# Nanobody design against a helix-turn-helix protein from Chloroflexota

The target is a helix-turn-helix type 11 domain-containing protein from Chloroflexota, possibly a single domain of it. The site is a mostly helical surface formed by two separate stretches of the chain.

Target sequence: MSRTPQYEKLLAELNAGELPTIVRKILDALLQAPKGLTRKGLIRIVIGEEPDNNLSNDTRDRKIRKGIEYLRNLGFPIVSTSGKAGYKLDTDPKNIEDMIREWESRIVHLQQRVDAARHYHDLFIRIFHAKRNDG

Starting nanobody (VHH): QVQLQESGGGLVQPGGSLRLSCAASGRLGGFNGMSWFRQAPGKEREFVAVADNIGRITFYADSVQGRFTVSRDDAKNTVYLQMNSLKPEDTAVYYCAIRELTYRGSRPVYWGQGTQVTVSS

The two are predicted to dock like this:
């Protein structure tokens, strides 16, 4: 659902046409709802059906959550709206900068753990499993 | 630069099966989703299936759900599309696409040249 030529240009810049159809519909829905949408709201807008009161084991909800995960894995800044089981695409540059810094910090910490584990791997090979005289 | 080579298309009777392959070669800077799209004559290209490396997510177009299965062989950088219970409506050129993220930003999509699938009596 395009609103303006600027919106269509945004979708092209995001390569929305190369996304799975359900994922593209989710992205479009979030872009048009800056305050975010509940999971039930996404079912209504994206799938076009009325959700059940309880979303446990709802296959439509599972498709929505899979689509959100897919978008997050591509780097889209989608945040969960706490307490309301919903999602928002956060386009605020300051919030995006904060998310980038948080991810960069996690990369540093993960790399430190990899380096430490590599050290112990090499150490334990040397101490417990090094060279066998039998061969 | 990534090059994609599709294979496995052909002519098949309704109810039949085909397996498409798409091998990716060249320098892969970050391997993400491998997708299938199709384009029938006079229609726009449409999404068929995706196998995403991150999170191991698959999606299917509603029109193929339950009949097509996408899978990957990451050691060979190859994605497959097993197409069962084929219908005349599945007739199209099938394209393989890869979405790749690079260190400095995304190069959005690489496309293969396509392979023809024709379902006809």
């Amino acid at each position: 659902m395009s609103r303006t030529p600027q919106y269509e240009k945004l979708l092209a810049e995001l390569n929305a046409g190369e996304l799975p159809t359900i994922v593209r519909k989710i992205l479009d829905a979030l872009l048009q709802a800056p305050k975010g949408l509940t999971r039930k709201g996404l079912i209504r807008i994206v799938i076009g059906e009325e959700p059940d009161n309880n979303l446990s084991n709802d296959t439509r909800d599972r498709k929505i959550r899979k689509g959100i995960e897919y978008l997050r894995n591509l780097g889209f800044p989608i945040v969960s709206t706490s307490g309301k089981a919903g999602y928002k695409l956060d386009t605020d540059p300051k919030n995006i900068e904060d998310m980038i810094r948080e991810w960069e910090s996690r990369i540093v910490h993960l790399q430190q753990r990899v380096d430490a584990a590599r050290h112990y791997h090499d150490l334990f090979i040397r101490i417990f499993h090094a060279k066998r005289n039998d061969g | 630069q990534v090059q994609l080579q599709e294979s496995g298309g052909g002519l098949v009777q309704p109810g039949g099966s085909l397996r498409l392959s798409c091998a990716a070669s060249g320098r892969l800077g970050g391997f993400n989703g491998m997708s299938w799209f199709r384009q029938a004559p006079g229609k726009e290209r449409e999404f068929v299936a995706v196998a995403d490396n991150i999170g191991r997510i698959t999606f299917y177009a509603d029109s193929v759900q339950g009949r097509f299965t996408v899978s990957r062989d990451d050691a060979k950088n190859t994605v497959y599309l097993q197409m069962n219970s084929l219908k005349p409506e599945d007739t199209a050129v099938y394209y393989c696409a890869i979405r790749e993220l690079t260190y400095r930003g995304s190069r959005p999509v690489y496309w293969g040249q396509g392979t023809q699938v024709t379902v006809s009596s």

One stretch, around target E18 and P20, includes a short loop. The other runs from target K63 to F76 and mixes charged residues with Y70, N73 and L74. Every structure and binding outcome here is computed rather than measured.

At the start, the nanobody's CDR2 covers target P20 and Y70, its CDR3 reaches target N15 and L74, and framework residues F37, F47 and W111 lie against target E18 or P20. Each design adds mutations to the working design, meaning the best nanobody so far. Residues belong to the binder unless identified as the target's, and numbering is sequential along each chain.

## CDR2 and the base of CDR3

The predicted outcome of F59I/V109A is a more stable complex. F59 spreads across target P20, I22, V23, K66, G67 and Y70, whereas I59 keeps only P20 and Y70. A109 trades valine's packing against target E18 for a backbone hydrogen bond to it. Elsewhere, D52 gains a hydrogen bond to target N73, and D62 a salt bridge with target K63. Smaller side chains may let these polar pairs form, though neither mutation can be credited alone. This becomes the working design.

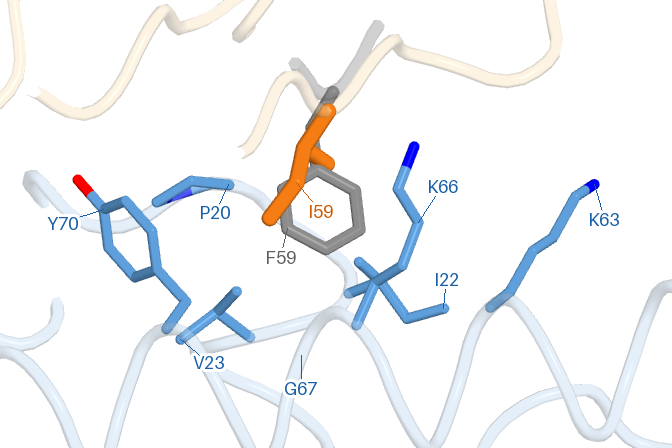
F59I beside target P20, K66 and Y70, with the old side chain gray, the new one orange and target residues blue. Each close-up shows one of several predicted models, with close polar atoms joined by dashes; only those that persist from model to model count as bonds in the text.

The bottom line on G29P/I59F is far poorer predicted binding. G29 in CDR1 has no steady contact, and I59 rests on target P20 and Y70; once they are mutated, the nanobody cannot be placed reliably. Since the starting design accommodates F59, proline may be distorting CDR1, but that is an inference. Neither mutation is kept.

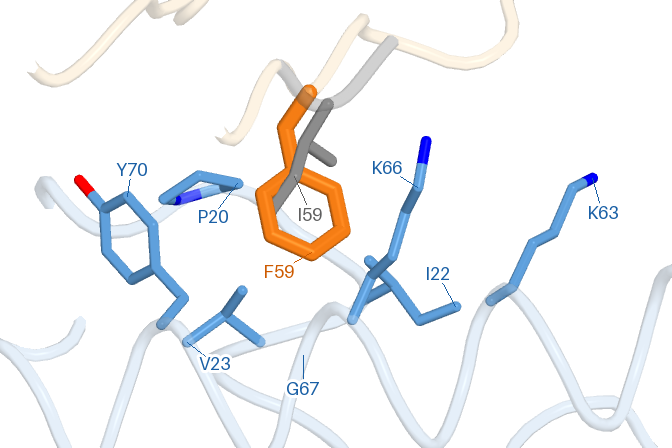
I59F with target P20, I22, V23 and Y70.

Provided I54T/I57A is present, the binder's hold is expected to loosen greatly. I54 lies against target N73, and I57 against target E69 and Y70. The mutant has no dependable docking arrangement, plausibly because the shorter side chains cover too little of this helix. Both isoleucines stay.

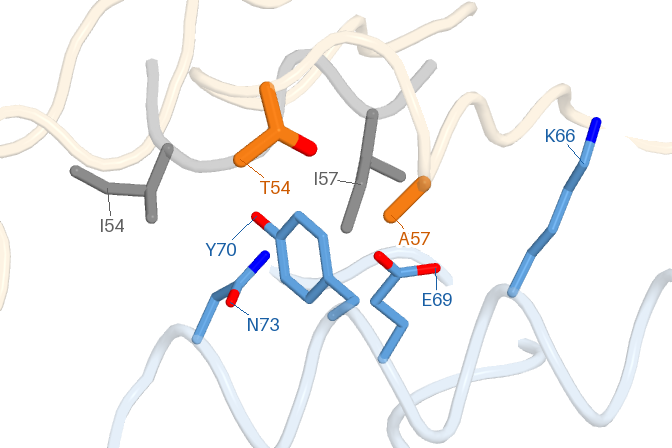
I54T and I57A with target K66, E69, Y70 and N73.

Under G55R/P108L, predicted affinity moves downward. Both positions start with only marginal contacts. R55 now leans on target E69, while L108 meets target E18 and hydrogen-bonds to it through the backbone. R99 and S106 also reach target L74. However, F37 leaves target E18, and V50 and I59 leave target P20, suggesting that the new contacts cost more valuable ones. The working design stands.

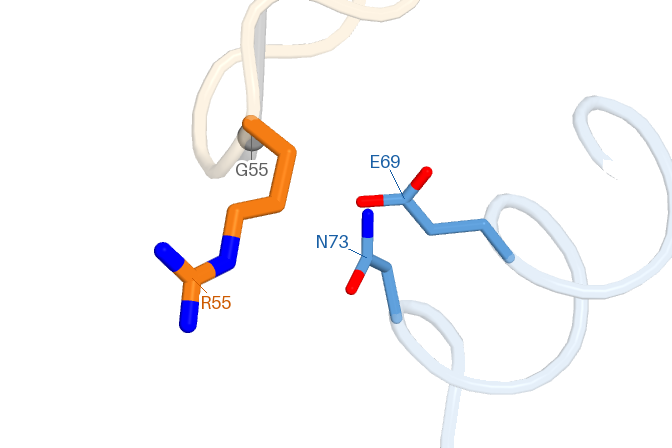
G55R with target E69 and N73.

In the presence of G55L/T58P, modelled binding appears greatly diminished. G55 only grazes target E69 and N73, but the backbone of T58 hydrogen-bonds to target K66. Proline restricts the backbone and lacks an amide hydrogen, so it could disturb this segment. No trustworthy complex emerges to show whether it does, and the pair is dropped.

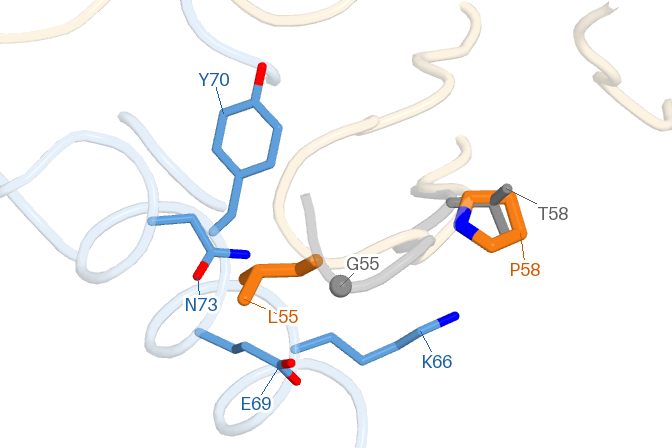
G55L and T58P, laid onto the earlier design's pose, with target K66, E69, Y70 and N73.

The computed outcome of T58A/A109V is a less stable complex. A58 loses the backbone hydrogen bond to target K66, and V109 returns to packing against target E18 without its own backbone bond. V50 also slips off target P20. These side chains may matter for how they position the main chain. T58 and A109 remain.

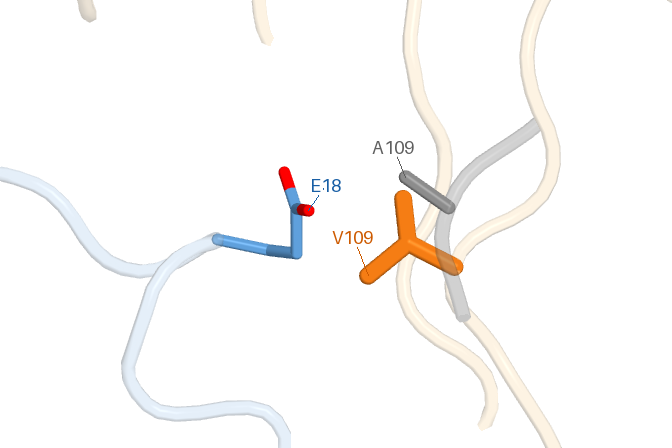
A109V with target E18.

For I57A/P108Q, the bottom line is much poorer predicted binding. I57 covers target E69 and Y70, while P108 merely brushes target N15 and E18; the mutant's placement is too uncertain to describe. Both designs containing I57A fare badly, which suggests a need for bulk there, although neither isolates it. The working design is unchanged.

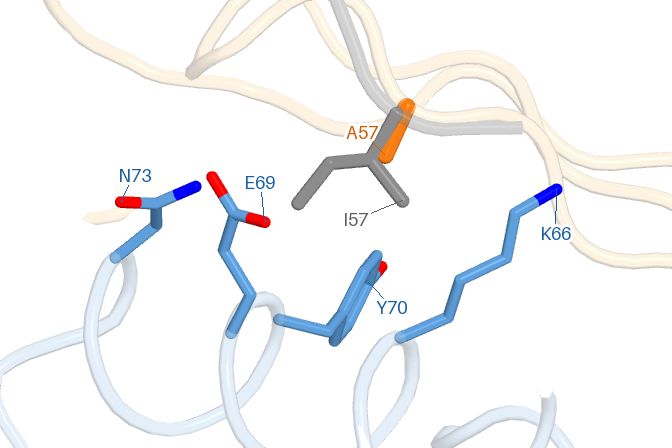
I57A with target K66, E69, Y70 and N73.

## CDR1 and CDR3 around target L74

Provided F31Y/S106T is present, the binder's hold is predicted to tighten. F31 has no steady contact, but Y31 settles against target Y70, N73 and L74 and hydrogen-bonds to N73. Tyrosine plausibly suits this patch by offering a ring to its nonpolar surface and a hydroxyl to its amide. T106 keeps serine's backbone hydrogen bond to target N15 and adds contact with target E13.

Elsewhere, I57 and I59 reach target K66 and R99 reaches target L74, while D52 gives up target Y70 and its bond to target N73. The share of each mutation is unknown, and both enter the working design.

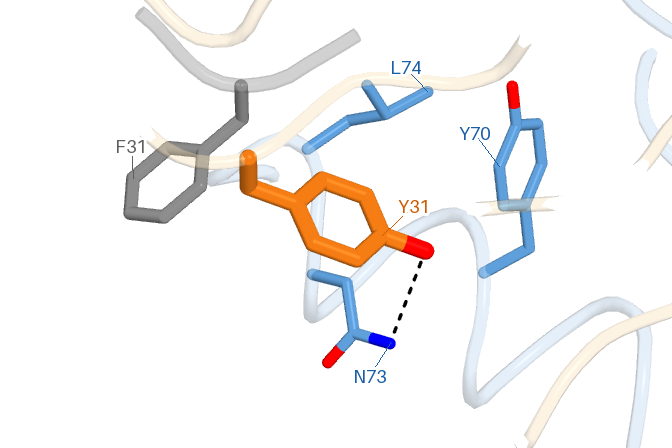
F31Y with target Y70, N73 and L74.

Under G33L/L101G, computed affinity moves sharply downward. G33 hardly meets target Y70, whereas L33 contacts target Y70 and L74. But G101 gives up leucine's packing against target L74, and Y31 loses that residue too. V50 and I57 part from target P20 and K66, respectively. A leucine arriving from CDR1 apparently cannot replace the one in CDR3, and the design is set aside.

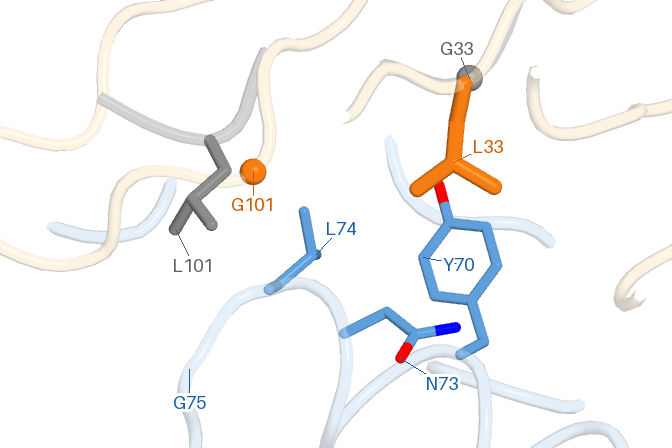
G33L and L101G with target Y70, N73, L74 and G75.

In the presence of Y31W/G33N, predicted binding appears diminished. W31 holds none of tyrosine's contacts with target Y70, N73 and L74, perhaps because it is larger and lacks the hydroxyl. N33 gains packing against target Y70, as does I54 against target N73, but I59, R99 and A109 lose theirs against target K66, L19 and E18, respectively. Y31 and G33 stay.

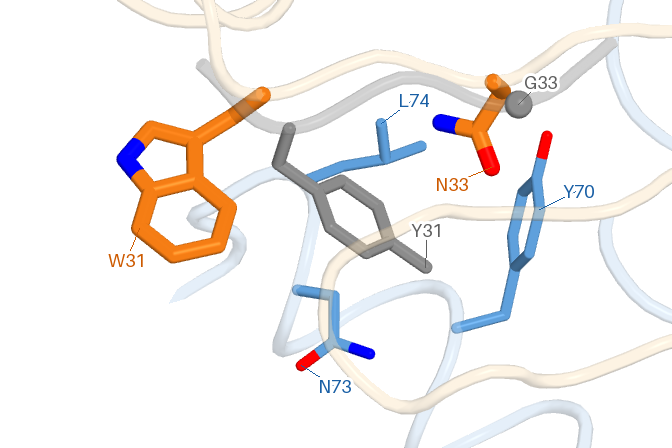
Y31W and G33N with target Y70, N73 and L74.

The predicted outcome of L101G/T106S is a strongly destabilized complex. G101 retains only a trace of contact with target L74. S106 loses target E13 and the backbone bond to target N15, and just skims target G17. R45 forms a salt bridge with target E18 and R99 bonds to the backbone of target G17, while CDR2 loses contacts with target P20 and K66. Earlier working designs carry S106, so the missing leucine is the likelier cause. Neither mutation is adopted.

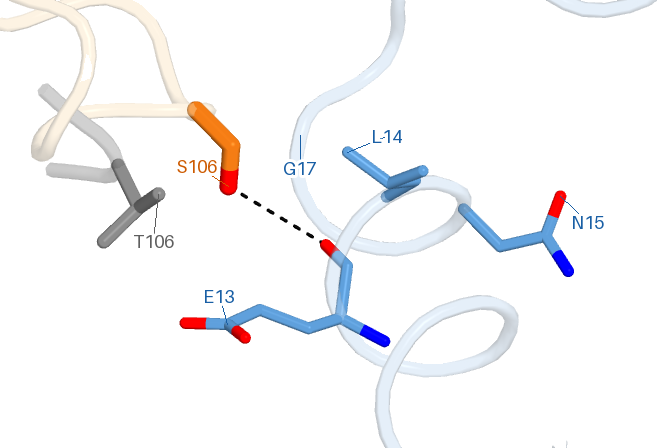
T106S with target E13, L14, N15 and G17.

## Across the site, from target E18 and P20 to Y70

The bottom line on I59V/L101V is far poorer computed binding. I59 contacts target P20, K66 and Y70, but V59 scarcely reaches target P20 and I22. V101 still rests on target L74, as leucine does. Each side chain loses just one carbon, and the contacts point to position 59 as the more sensitive, without proving it. The working design keeps I59 and L101.

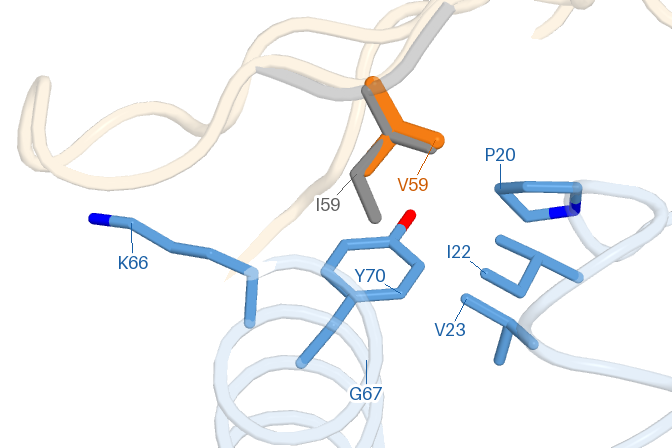
I59V with target P20, I22, K66 and Y70.

With Y31S/A109K present, the binder's hold is expected to loosen markedly. Neither new residue has a steady contact: position 31 loses target Y70, N73 and L74, and position 109 loses target E18. Lysine might seem a natural partner for that glutamate, yet R45 forms the salt bridge instead. CDR2 also loses contacts with target P20 and K66, suggesting that the nanobody shifts. The pair is discarded.

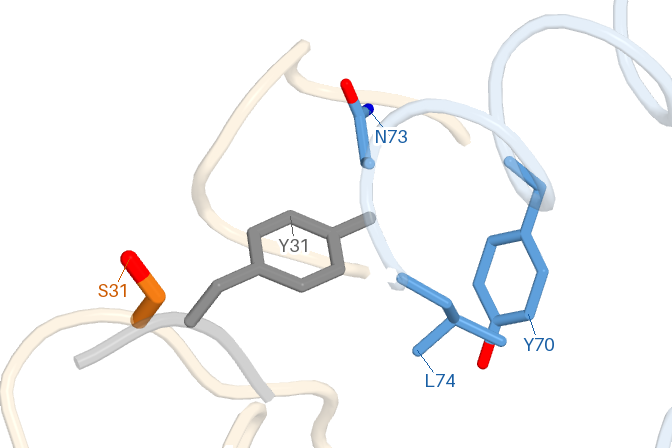
Y31S with target Y70, N73 and L74.

Under I59Q/A109N, predicted affinity falls steeply. Polar amides replace the isoleucine against target P20, K66 and Y70 and the alanine against target E18, and no reliable binding mode results. Burying amides without hydrogen-bond partners is costly, which is one possible explanation. The working design is retained.

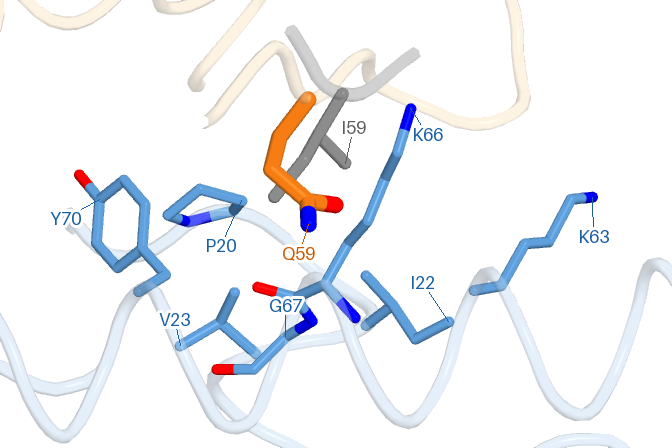
I59Q with target P20, V23, K66 and Y70.

In the presence of I54P/R99D, modelled binding appears severely diminished. Position 54 loses only a faint contact with target N73. R99 hydrogen-bonds to the backbone of target L14 and N15 and lies along target L19 and L74, whereas D99 touches only target G17. Aspartate has neither arginine's reach nor its hydrogen-bond donors, which may account for much of the drop. T106 also loses its bond to target N15, and I57 and I59 leave target K66, although R45 pairs with target E18. Neither mutation carries forward.

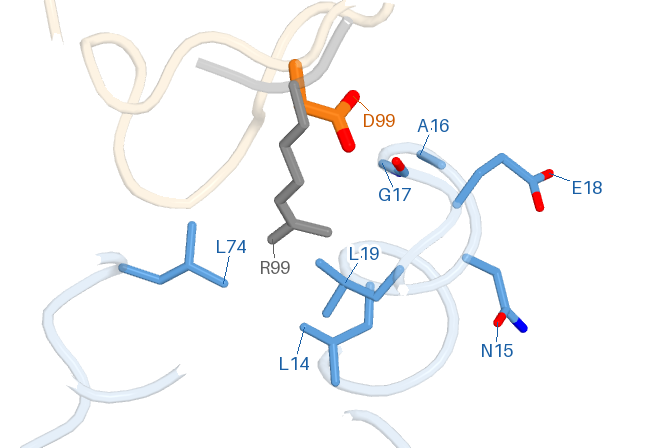
R99D with target L14, N15, G17, L19 and L74.

The computed outcome of G33Y/L101D is a much less stable complex. Unlike glycine, Y33 engages extensively, contacting target Y70 and L74 and hydrogen-bonding to target N73 and the backbone of target Y70. Yet D101 abandons target L74, as does Y31, and V50 and I59 lose target P20 and K66, respectively. A carboxylate probably suits this nonpolar spot poorly, and Y33 may crowd its neighbours. G33 and L101 remain.

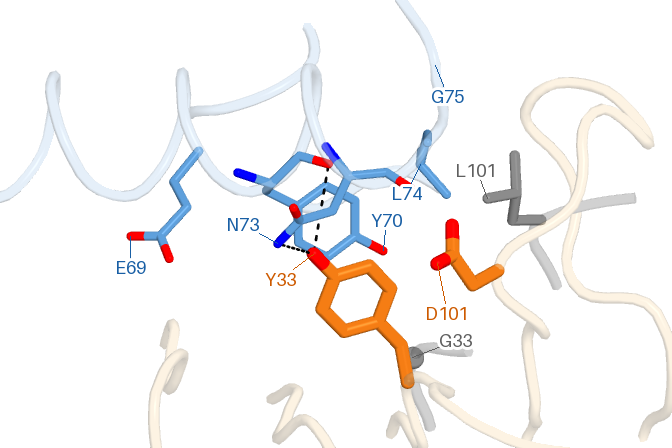
G33Y and L101D with target Y70, N73 and L74.

The bottom line on Y31D/V50F is far poorer predicted binding. Aspartate removes the ring that sits on target Y70, N73 and L74, while phenylalanine adds bulk where V50 already meets target P20. Either could be harmful, but the mutant cannot be docked with confidence, so contacts cannot separate them. The working design stands.

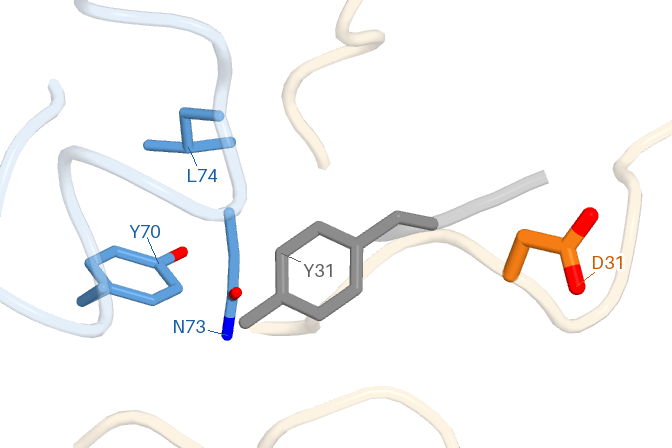
Y31D, laid onto the earlier design's pose, with target Y70, N73 and L74.

## The whole interface

The best design is F31Y/F59I/S106T/V109A. It is predicted to bind far better than the starting nanobody, with moderate confidence in the modelled interface.

Final sequence: QVQLQESGGGLVQPGGSLRLSCAASGRLGGYNGMSWFRQAPGKEREFVAVADNIGRITIYADSVQGRFTVSRDDAKNTVYLQMNSLKPEDTAVYYCAIRELTYRGTRPAYWGQGTQVTVSS

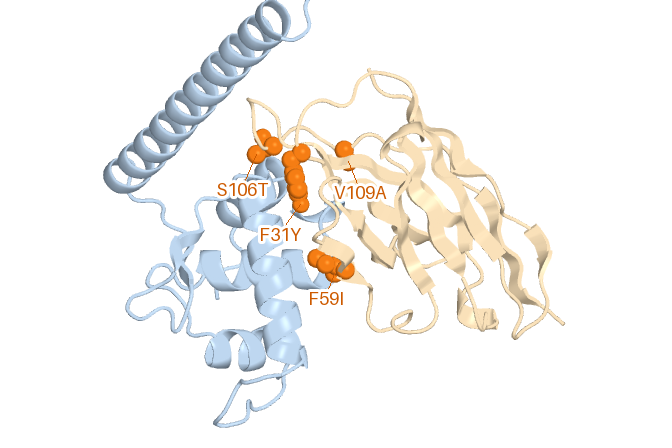
The final complex, with the target pale blue, the binder pale orange and the side chains that differ from the start as orange spheres.

The predictions favor medium-sized nonpolar side chains over target P20, K66 and Y70, supplied by V50, I57 and I59 alongside framework F47. Around target N73 and L74, they favor the ring and hydroxyl of Y31 together with the leucine at 101. Along target E13 to L19, they favor the long hydrogen-bond donor R99, threonine at 106 and a small residue at 109 whose backbone can reach target E18. F37 and W111 also contact that glutamate, and D62 pairs with target K63.

Because the mutations come in pairs, preferences at single positions remain inferences. The predictions argue against shortening 57, 59 or 101, replacing Y31, enlarging 33, 50 or 109, putting acids at 99 or 101, and introducing proline into CDR1 or CDR2. They favor preserving the packing around target P20, Y70 and L74 over adding contacts that displace it.